The site on acyl-coenzyme A thioesterase 13 from Rhabditomorpha poses a mixed chemical problem. A strand presents backbone groups that need hydrogen-bond partners, while nearby helices and loops offer nonpolar side chains interspersed with charges. A small binder must satisfy both with one fold. The structures and outcomes that follow are computed: plausible predictions that no experiment has checked.

Target sequence: MRPISASEGRVKVEFEVTPAMTNPWGGLHGGCTATLVDVVTTAACLVTPRGKPGVSVDLHVTYLAAAREGDSLIMDAEVIKAGKTLAFTRADLILKESNRIVATGLHTKAFPPEK

Starting binder, 68 residues: QEAYFVFDPAAFSSDEGIREEAKELARAIVEEFRKINPDDLDESEMERREAEVVRILEDKLRGLSLFQ

Predicted structure:
């Protein structure tokens, strides 16, 4: 296992699609994809000078291709802009073997002032 | 140049497995955060941060258990 990227604000996670992650038609559950976008983009925020998870403002996922049981996927997440009170992140879910994009995600995080 | 984790999705079928995956990812996150902020935290604060990151990731990863 290699460490998270040396560059700040970028996290990649690899996983294999298991039967438990699939819908009845054998494709990766869209809800599972959305959960992983949330996890990995939050991890990218934690690897920044701010170092906080933030709270979700919006989470948008676009499903572009199917992934099946046994597929190896990479979730590649990046903070594309970190402002004073907001961070804008993206993620691509990619078939490792072909580099085909299965889904894309956008996740906007807020960092409210301390009480 | 690229670094990433390999999740073990079979681990997401139990609370223990979820916590172990969260710990693996949290450790890596904290290691990278320390490189970014070398002067900001002492060892005791880094331990508190790791525990907090574990909790954050564990809570989110529990969402994956719903797809079993």
């Amino acid at each position: 296992m290699r460490p998270i990227s040396a560059s700040e604000g970028r996290v990649k996670v690899e996983f294999e699609v298991t039967p438990a992650m699939t819908n009845p038609w054998g494709g990766l559950h869209g809800g599972c994809t959305a959960t992983l976008v949330d996890v990995v983009t939050t991890a990218a925020c934690l690897v920044t000078p701010r170092g906080k998870p933030g709270v979700s403002v919006d989470l948008h996922v676009t499903y572009l291709a199917a992934a099946r049981e046994g597929d190896s996927l990479i979730m590649d997440a990046e903070v594309i802009k970190a402002g004073k009170t907001l961070a804008f992140t993206r993620a691509d879910l990619i078939l490792k073997e072909s580099n085909r994009i299965v889904a894309t995600g956008l996740h906007t995080k807020a960092f409210p002032p301390e009480k | 140049q690229e670094a990433y984790f390999v999740f073990d999705p079979a681990a997401f079928s139990s609370d223990e497995g979820i916590r172990e995956e969260a710990k693996e990812l949290a450790r890596a996150i904290v290691e990278e955060f320390r490189k970014i902020n070398p002067d900001d935290l002492d060892e005791s604060e880094m331990e508190r941060r790791e525990a907090e990151v574990v909790r954050i990731l564990e809570d989110k990863l529990r969402g994956l258990s719903l797809f079993q």

The binder's strand pairs with target K12 and E14, and its second and third helices cover the adjoining surface. Each design is compared with the reference, the best design so far.

## Design 1: K60E

With K60E, the modelled interaction gets weaker. Binder K60, in the third helix, forms a salt bridge with target D38 and lies against V39 and T42. Glutamate keeps only the V39 contact and puts a negative charge beside D38. That penalty apparently outweighs relief from the like charge of target K109, and lysine stays.

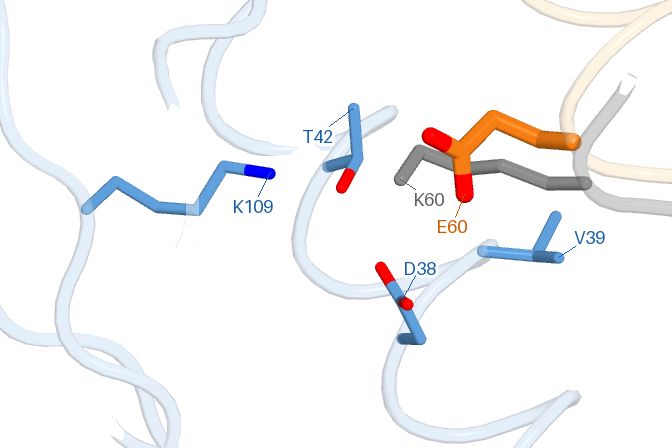
K60E near target D38, V39, T42 and K109, with the old side chain gray, the new one orange and target residues blue, as in every close-up. The close-ups each come from a single predicted structure, whose polar contacts are dashed; the text counts only contacts that most of the models share.

## Design 2: P9M and F33Y

P9M with F33Y is predicted to bind more tightly. In the binder's first helix, methionine keeps proline's contact with target M21 and trades T18 for F15, a plausible partner for a flexible nonpolar chain. In the second helix, tyrosine retains target G51 but loses T48. Neither mutation can be credited alone, and both enter the reference.

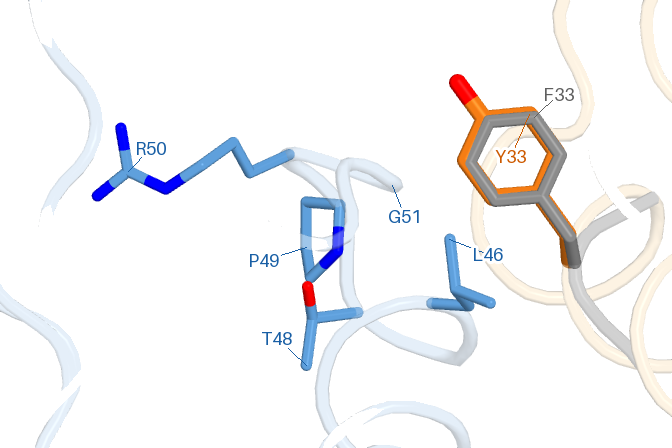
F33Y beside target T48, P49 and G51.

## Design 3: Q1S

Q1S is superior by the score and is carried forward. The binder's terminal glutamine has no lasting target contact, whereas serine makes a backbone hydrogen bond with target S7. Backbone bonds from binder Y4 and F5 to target I4 and P3 disappear, so the benefit may come from a repositioned chain end.

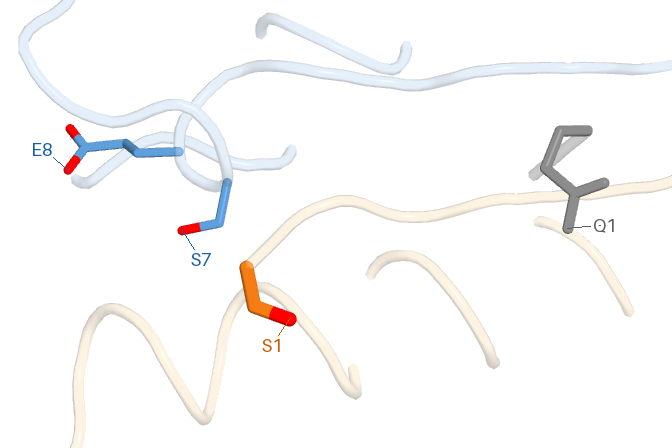
Q1S near target S7 and E8, with the old binder overlaid on the new pose.

## Design 4: I29V, L64Y and F67L

Combining I29V, L64Y and F67L gives what is expected to be a weaker binder, and the reference stands. Valine keeps isoleucine's target partners, A43, L46 and V47. In the third helix, Y64 gains target M21 and C32 but loses L36. The F67 ring covers target M21, H29, G31 and C32, whereas leucine reaches only G31, a possible source of the decline.

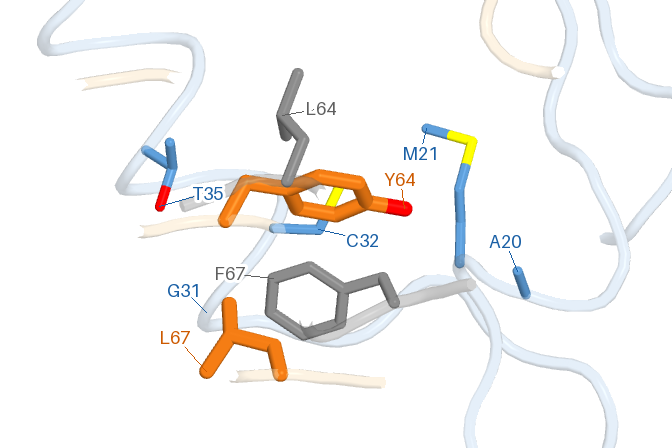
F67L and L64Y near target M21, G31, C32 and T35, with the old binder overlaid on the new pose.

## Design 5: S1T, A3Y and I36K

The design carrying S1T, A3Y and I36K is inferior by the score and is set aside. Threonine loses the backbone bond to target S7. Tyrosine reaches target I4 and keeps the backbone bond to K12, but not that to R10. In the second helix, lysine forms a salt bridge with target E8 while surrendering isoleucine's contacts with V47, T48 and P49. The new charge pair evidently cannot offset the combined losses.

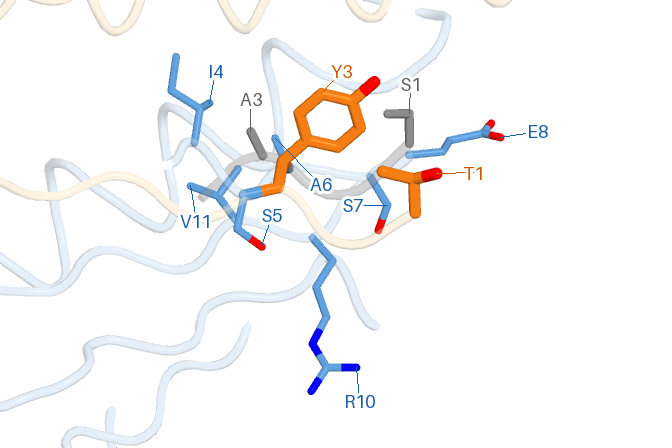
A3Y and S1T near target I4, S7 and R10.

## Design 6: E32Q

E32Q makes the modelled interaction stronger and joins the reference. At this second-helix position both side chains touch target V47, but glutamine adds a hydrogen bond to S7. Its amide can donate a hydrogen bond, which a charged carboxylate cannot, and this probably explains the gain. Binder A3 also picks up target V11.

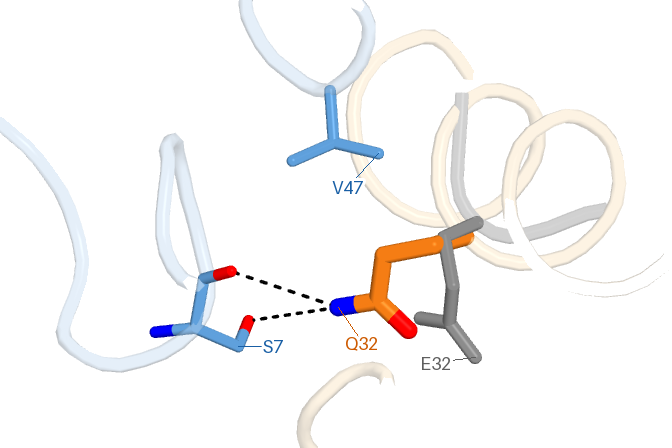
E32Q with target S7 and V47.

## Design 7: I29Y

I29Y is predicted to bind much more weakly, so isoleucine remains. It sits against target A43, L46 and V47, of which tyrosine keeps only L46. Farther along the binder, Y33 and R49 lose target G51, and I36 loses V47. The ring seems too bulky for this spot and may displace the helices.

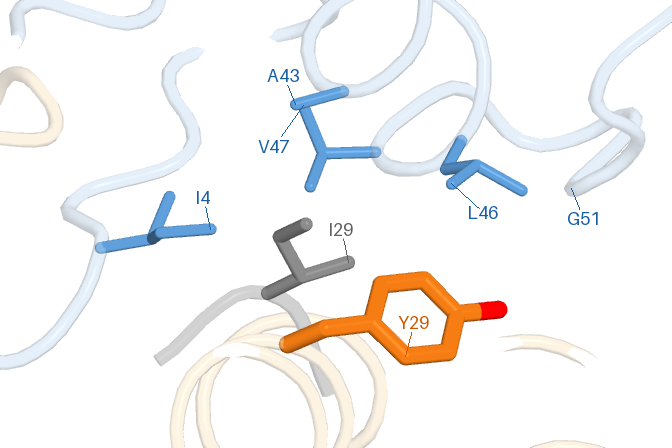
I29Y among target A43, L46 and V47.

## Design 8: E2Q, Y4S and F5I

Under E2Q, Y4S and F5I, the modelled interaction gets weaker, and none is kept. Glutamine gives up the salt bridge to target K12. Serine only grazes target K12 and E14, where tyrosine rests on both and hydrogen-bonds to E14. Isoleucine preserves the backbone bonds to those residues, which suggests that strand pairing benefits from side-chain support.

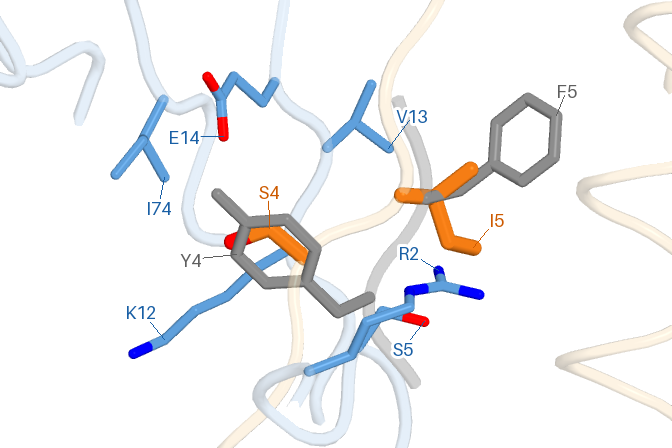
F5I and Y4S along target K12, V13 and E14.

## Design 9: I36L

I36L is expected to be a weaker binder and is not adopted. Isoleucine touches target E8, V47 and P49, while leucine retains only V47. The two are equal in size, so the position of the branch may matter between these target loops.

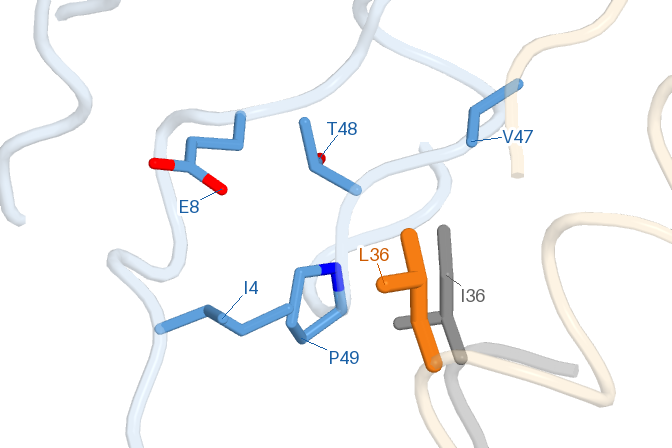
I36L near target E8, V47 and P49.

## Design 10: I36W

I36W is far inferior by the score, leaving the reference unchanged. Tryptophan reaches target E8 and P49 but misses V47. Binder Y33 also loses target G51, and K60 loses V39. Although binder I56 and L57 gain target L46, the large ring probably disturbs how the helices sit.

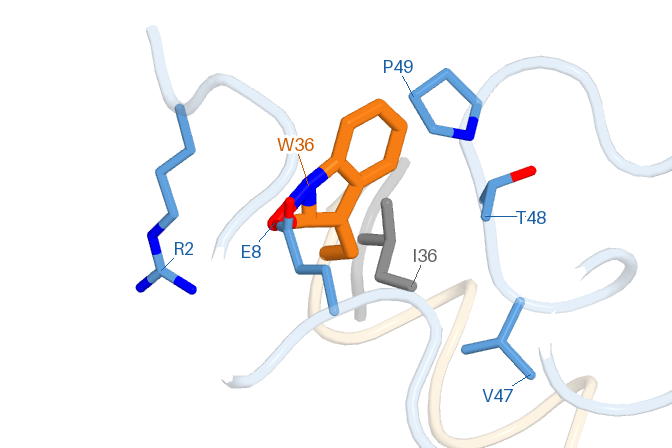
I36W near target E8, V47 and P49.

## Design 11: F67Y

F67Y leaves the modelled interaction about the same. Tyrosine preserves the ring's contacts with target H29, G31 and C32, and adds contact and a backbone hydrogen bond with M21. The hydroxyl seems tolerated, but the extra contacts bring no clear benefit, and phenylalanine stays.

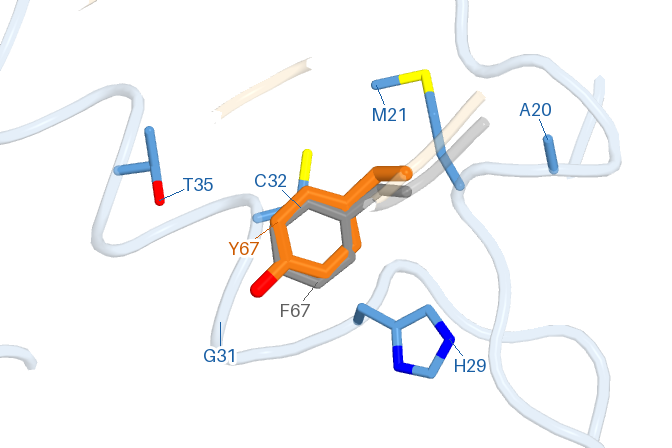
F67Y beside target M21, H29, G31 and C32.

## Design 12: E2L, F5W and Q68N

Together, E2L, F5W and Q68N are predicted to weaken binding greatly, and all are discarded. Leucine forfeits the salt bridge to target K12. Tryptophan touches target M1 but loses the backbone bond to K12, while the terminal asparagine settles against target A20. Two links to K12 thus vanish at once, a likely cause of the drop.

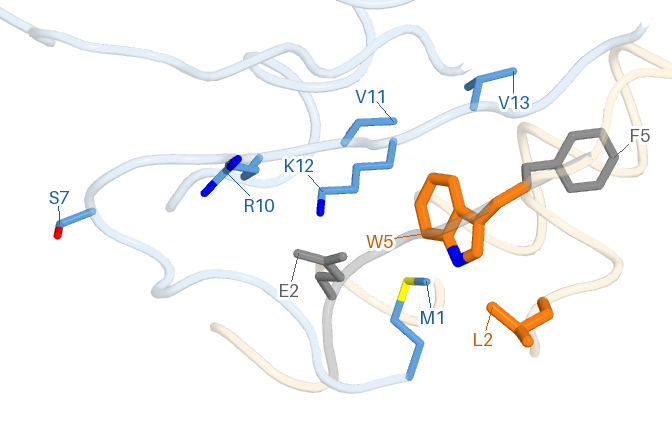
F5W and E2L near target M1 and K12.

## Design 13: V6T, I56S and L57F

V6T, I56S and L57F yield an expected binder much weaker than the reference, which is retained. Threonine largely loses valine's contact with target E14, and serine loses most of isoleucine's with P53. In the third helix, phenylalanine meets target V39, T42, A43 and L46, where leucine only brushes L46. The polar replacements or crowding by the ring could be responsible.

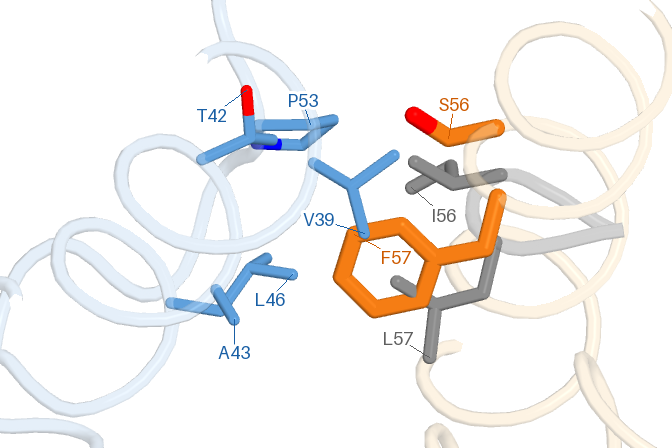
L57F and I56S near target V39, T42, A43, L46 and P53.

## Design 14: Q32N, Y33F and F67D

With Q32N, Y33F and F67D, the design is inferior by the score and is dropped. The shorter asparagine keeps target V47 but loses the hydrogen bond to S7. F33 touches target G51 as tyrosine does. Aspartate holds none of the F67 ring's contacts, leaving positions 32 and 67 as the likelier causes.

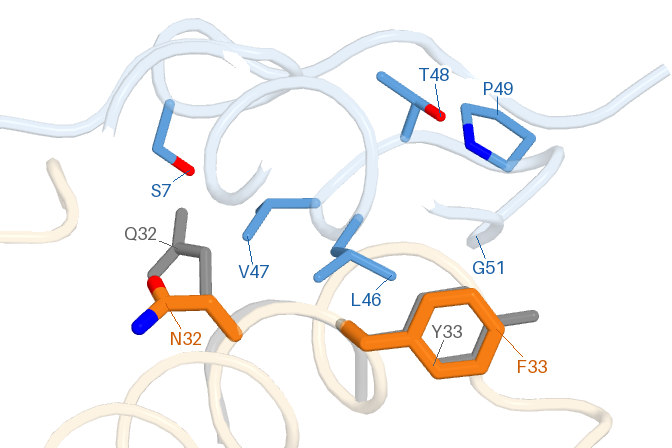
Y33F and Q32N near target S7, V47 and G51.

## Design 15: A3V, L25F and R49K

A3V, L25F and R49K produce a design predicted to bind more tightly, and it becomes the reference. V3 keeps alanine's links to target V11 and K12, and K49 keeps arginine's hydrogen bond to the target G51 backbone. In the second helix, L25 has no persistent target contact, but phenylalanine reaches V11, V13 and A43, the last of which binder I29 gives up. Filling this nonpolar space is an attractive explanation, although L25F is not tested alone.

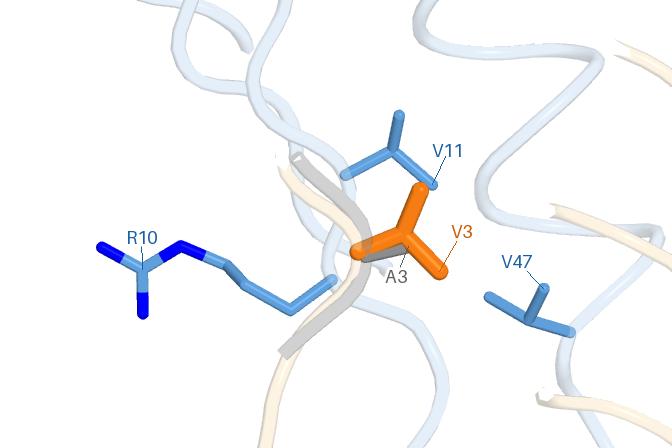
A3V beside target R10 and V11.

## Design 16: V6R, I36L and F67A

The modelled interaction gets weaker with V6R, I36L and F67A, so none is adopted. Arginine turns valine's contact with target E14 into a salt bridge. However, leucine only skims target E8 and V47, and alanine loses the contacts with M21, H29, G31 and C32. Again, a new charge pair does not appear to repay lost packing.

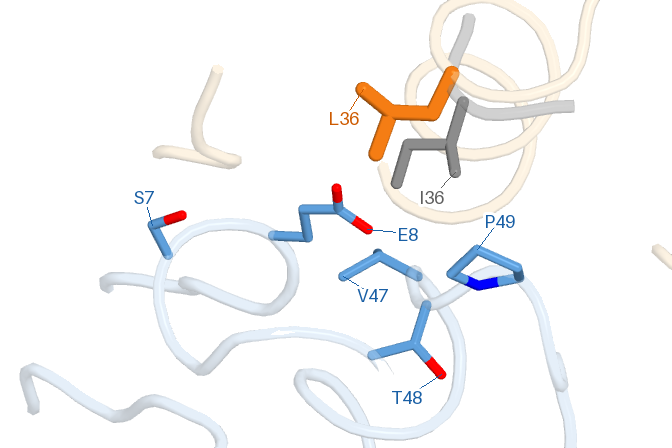
I36L near target E8, V47 and P49.

## Design 17: I36L and G63A

I36L with G63A is about equal by the score, and the reference holds. Leucine makes only marginal contact with target V47, and alanine, like glycine, just grazes target T35. Binder E2 and V3 gain links to target R10 and Y33 gains T48, while Q32 loses S7. Alanine may stabilize the third helix, but the contacts do not settle why leucine is tolerated here.

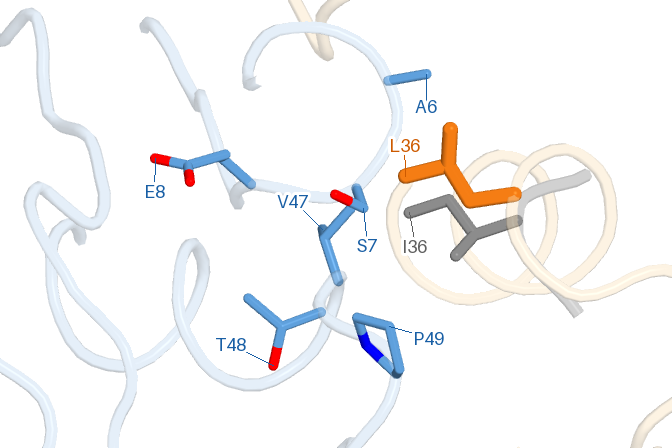
I36L beside target E8, V47 and P49.

## The final design and its target

The best overall is design 15, carrying Q1S, A3V, P9M, L25F, E32Q, F33Y and R49K. It is predicted to bind much more tightly than the starting design, with a confidently modelled interface.

Final sequence: SEVYFVFDMAAFSSDEGIREEAKEFARAIVEQYRKINPDDLDESEMERKEAEVVRILEDKLRGLSLFQ

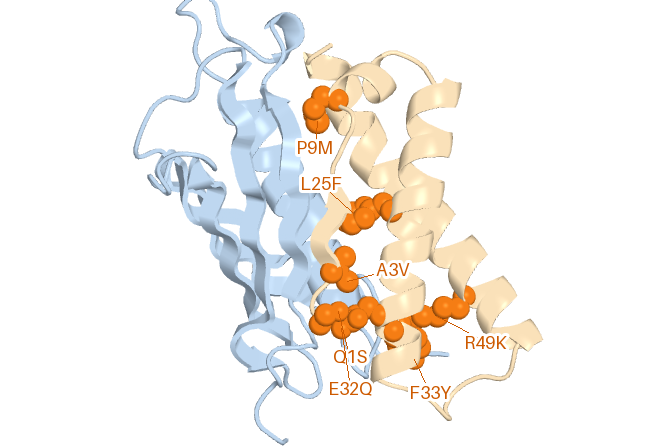
The final complex, with the target pale blue, the binder pale orange and side chains that differ from the start as orange spheres.

The predictions favor a binder strand paired with target K12 and E14, supported by an acid at position 2 and tyrosine at 4. They favor serine at binder position 1 and glutamine at 32, both near target S7, and a positive charge at 60 facing target D38.

The helices do best with well-fitted nonpolar groups. Isoleucine suits binder position 29, against target L46 and V47, and position 36, against V47 and P49, though leucine at 36 is tolerated in one combination. Methionine at 9, phenylalanine at 25 and tyrosine at 33 are favored as parts of combined changes. At 67, either phenylalanine or tyrosine covers target H29, G31 and C32.

The predictions argue against large rings at binder positions 29 and 36 and an acid at 60. With less certainty, because the mutations come in groups, they also disfavor removing the charge at 2, losing the ring at 67, and trading nonpolar contact for a new salt bridge.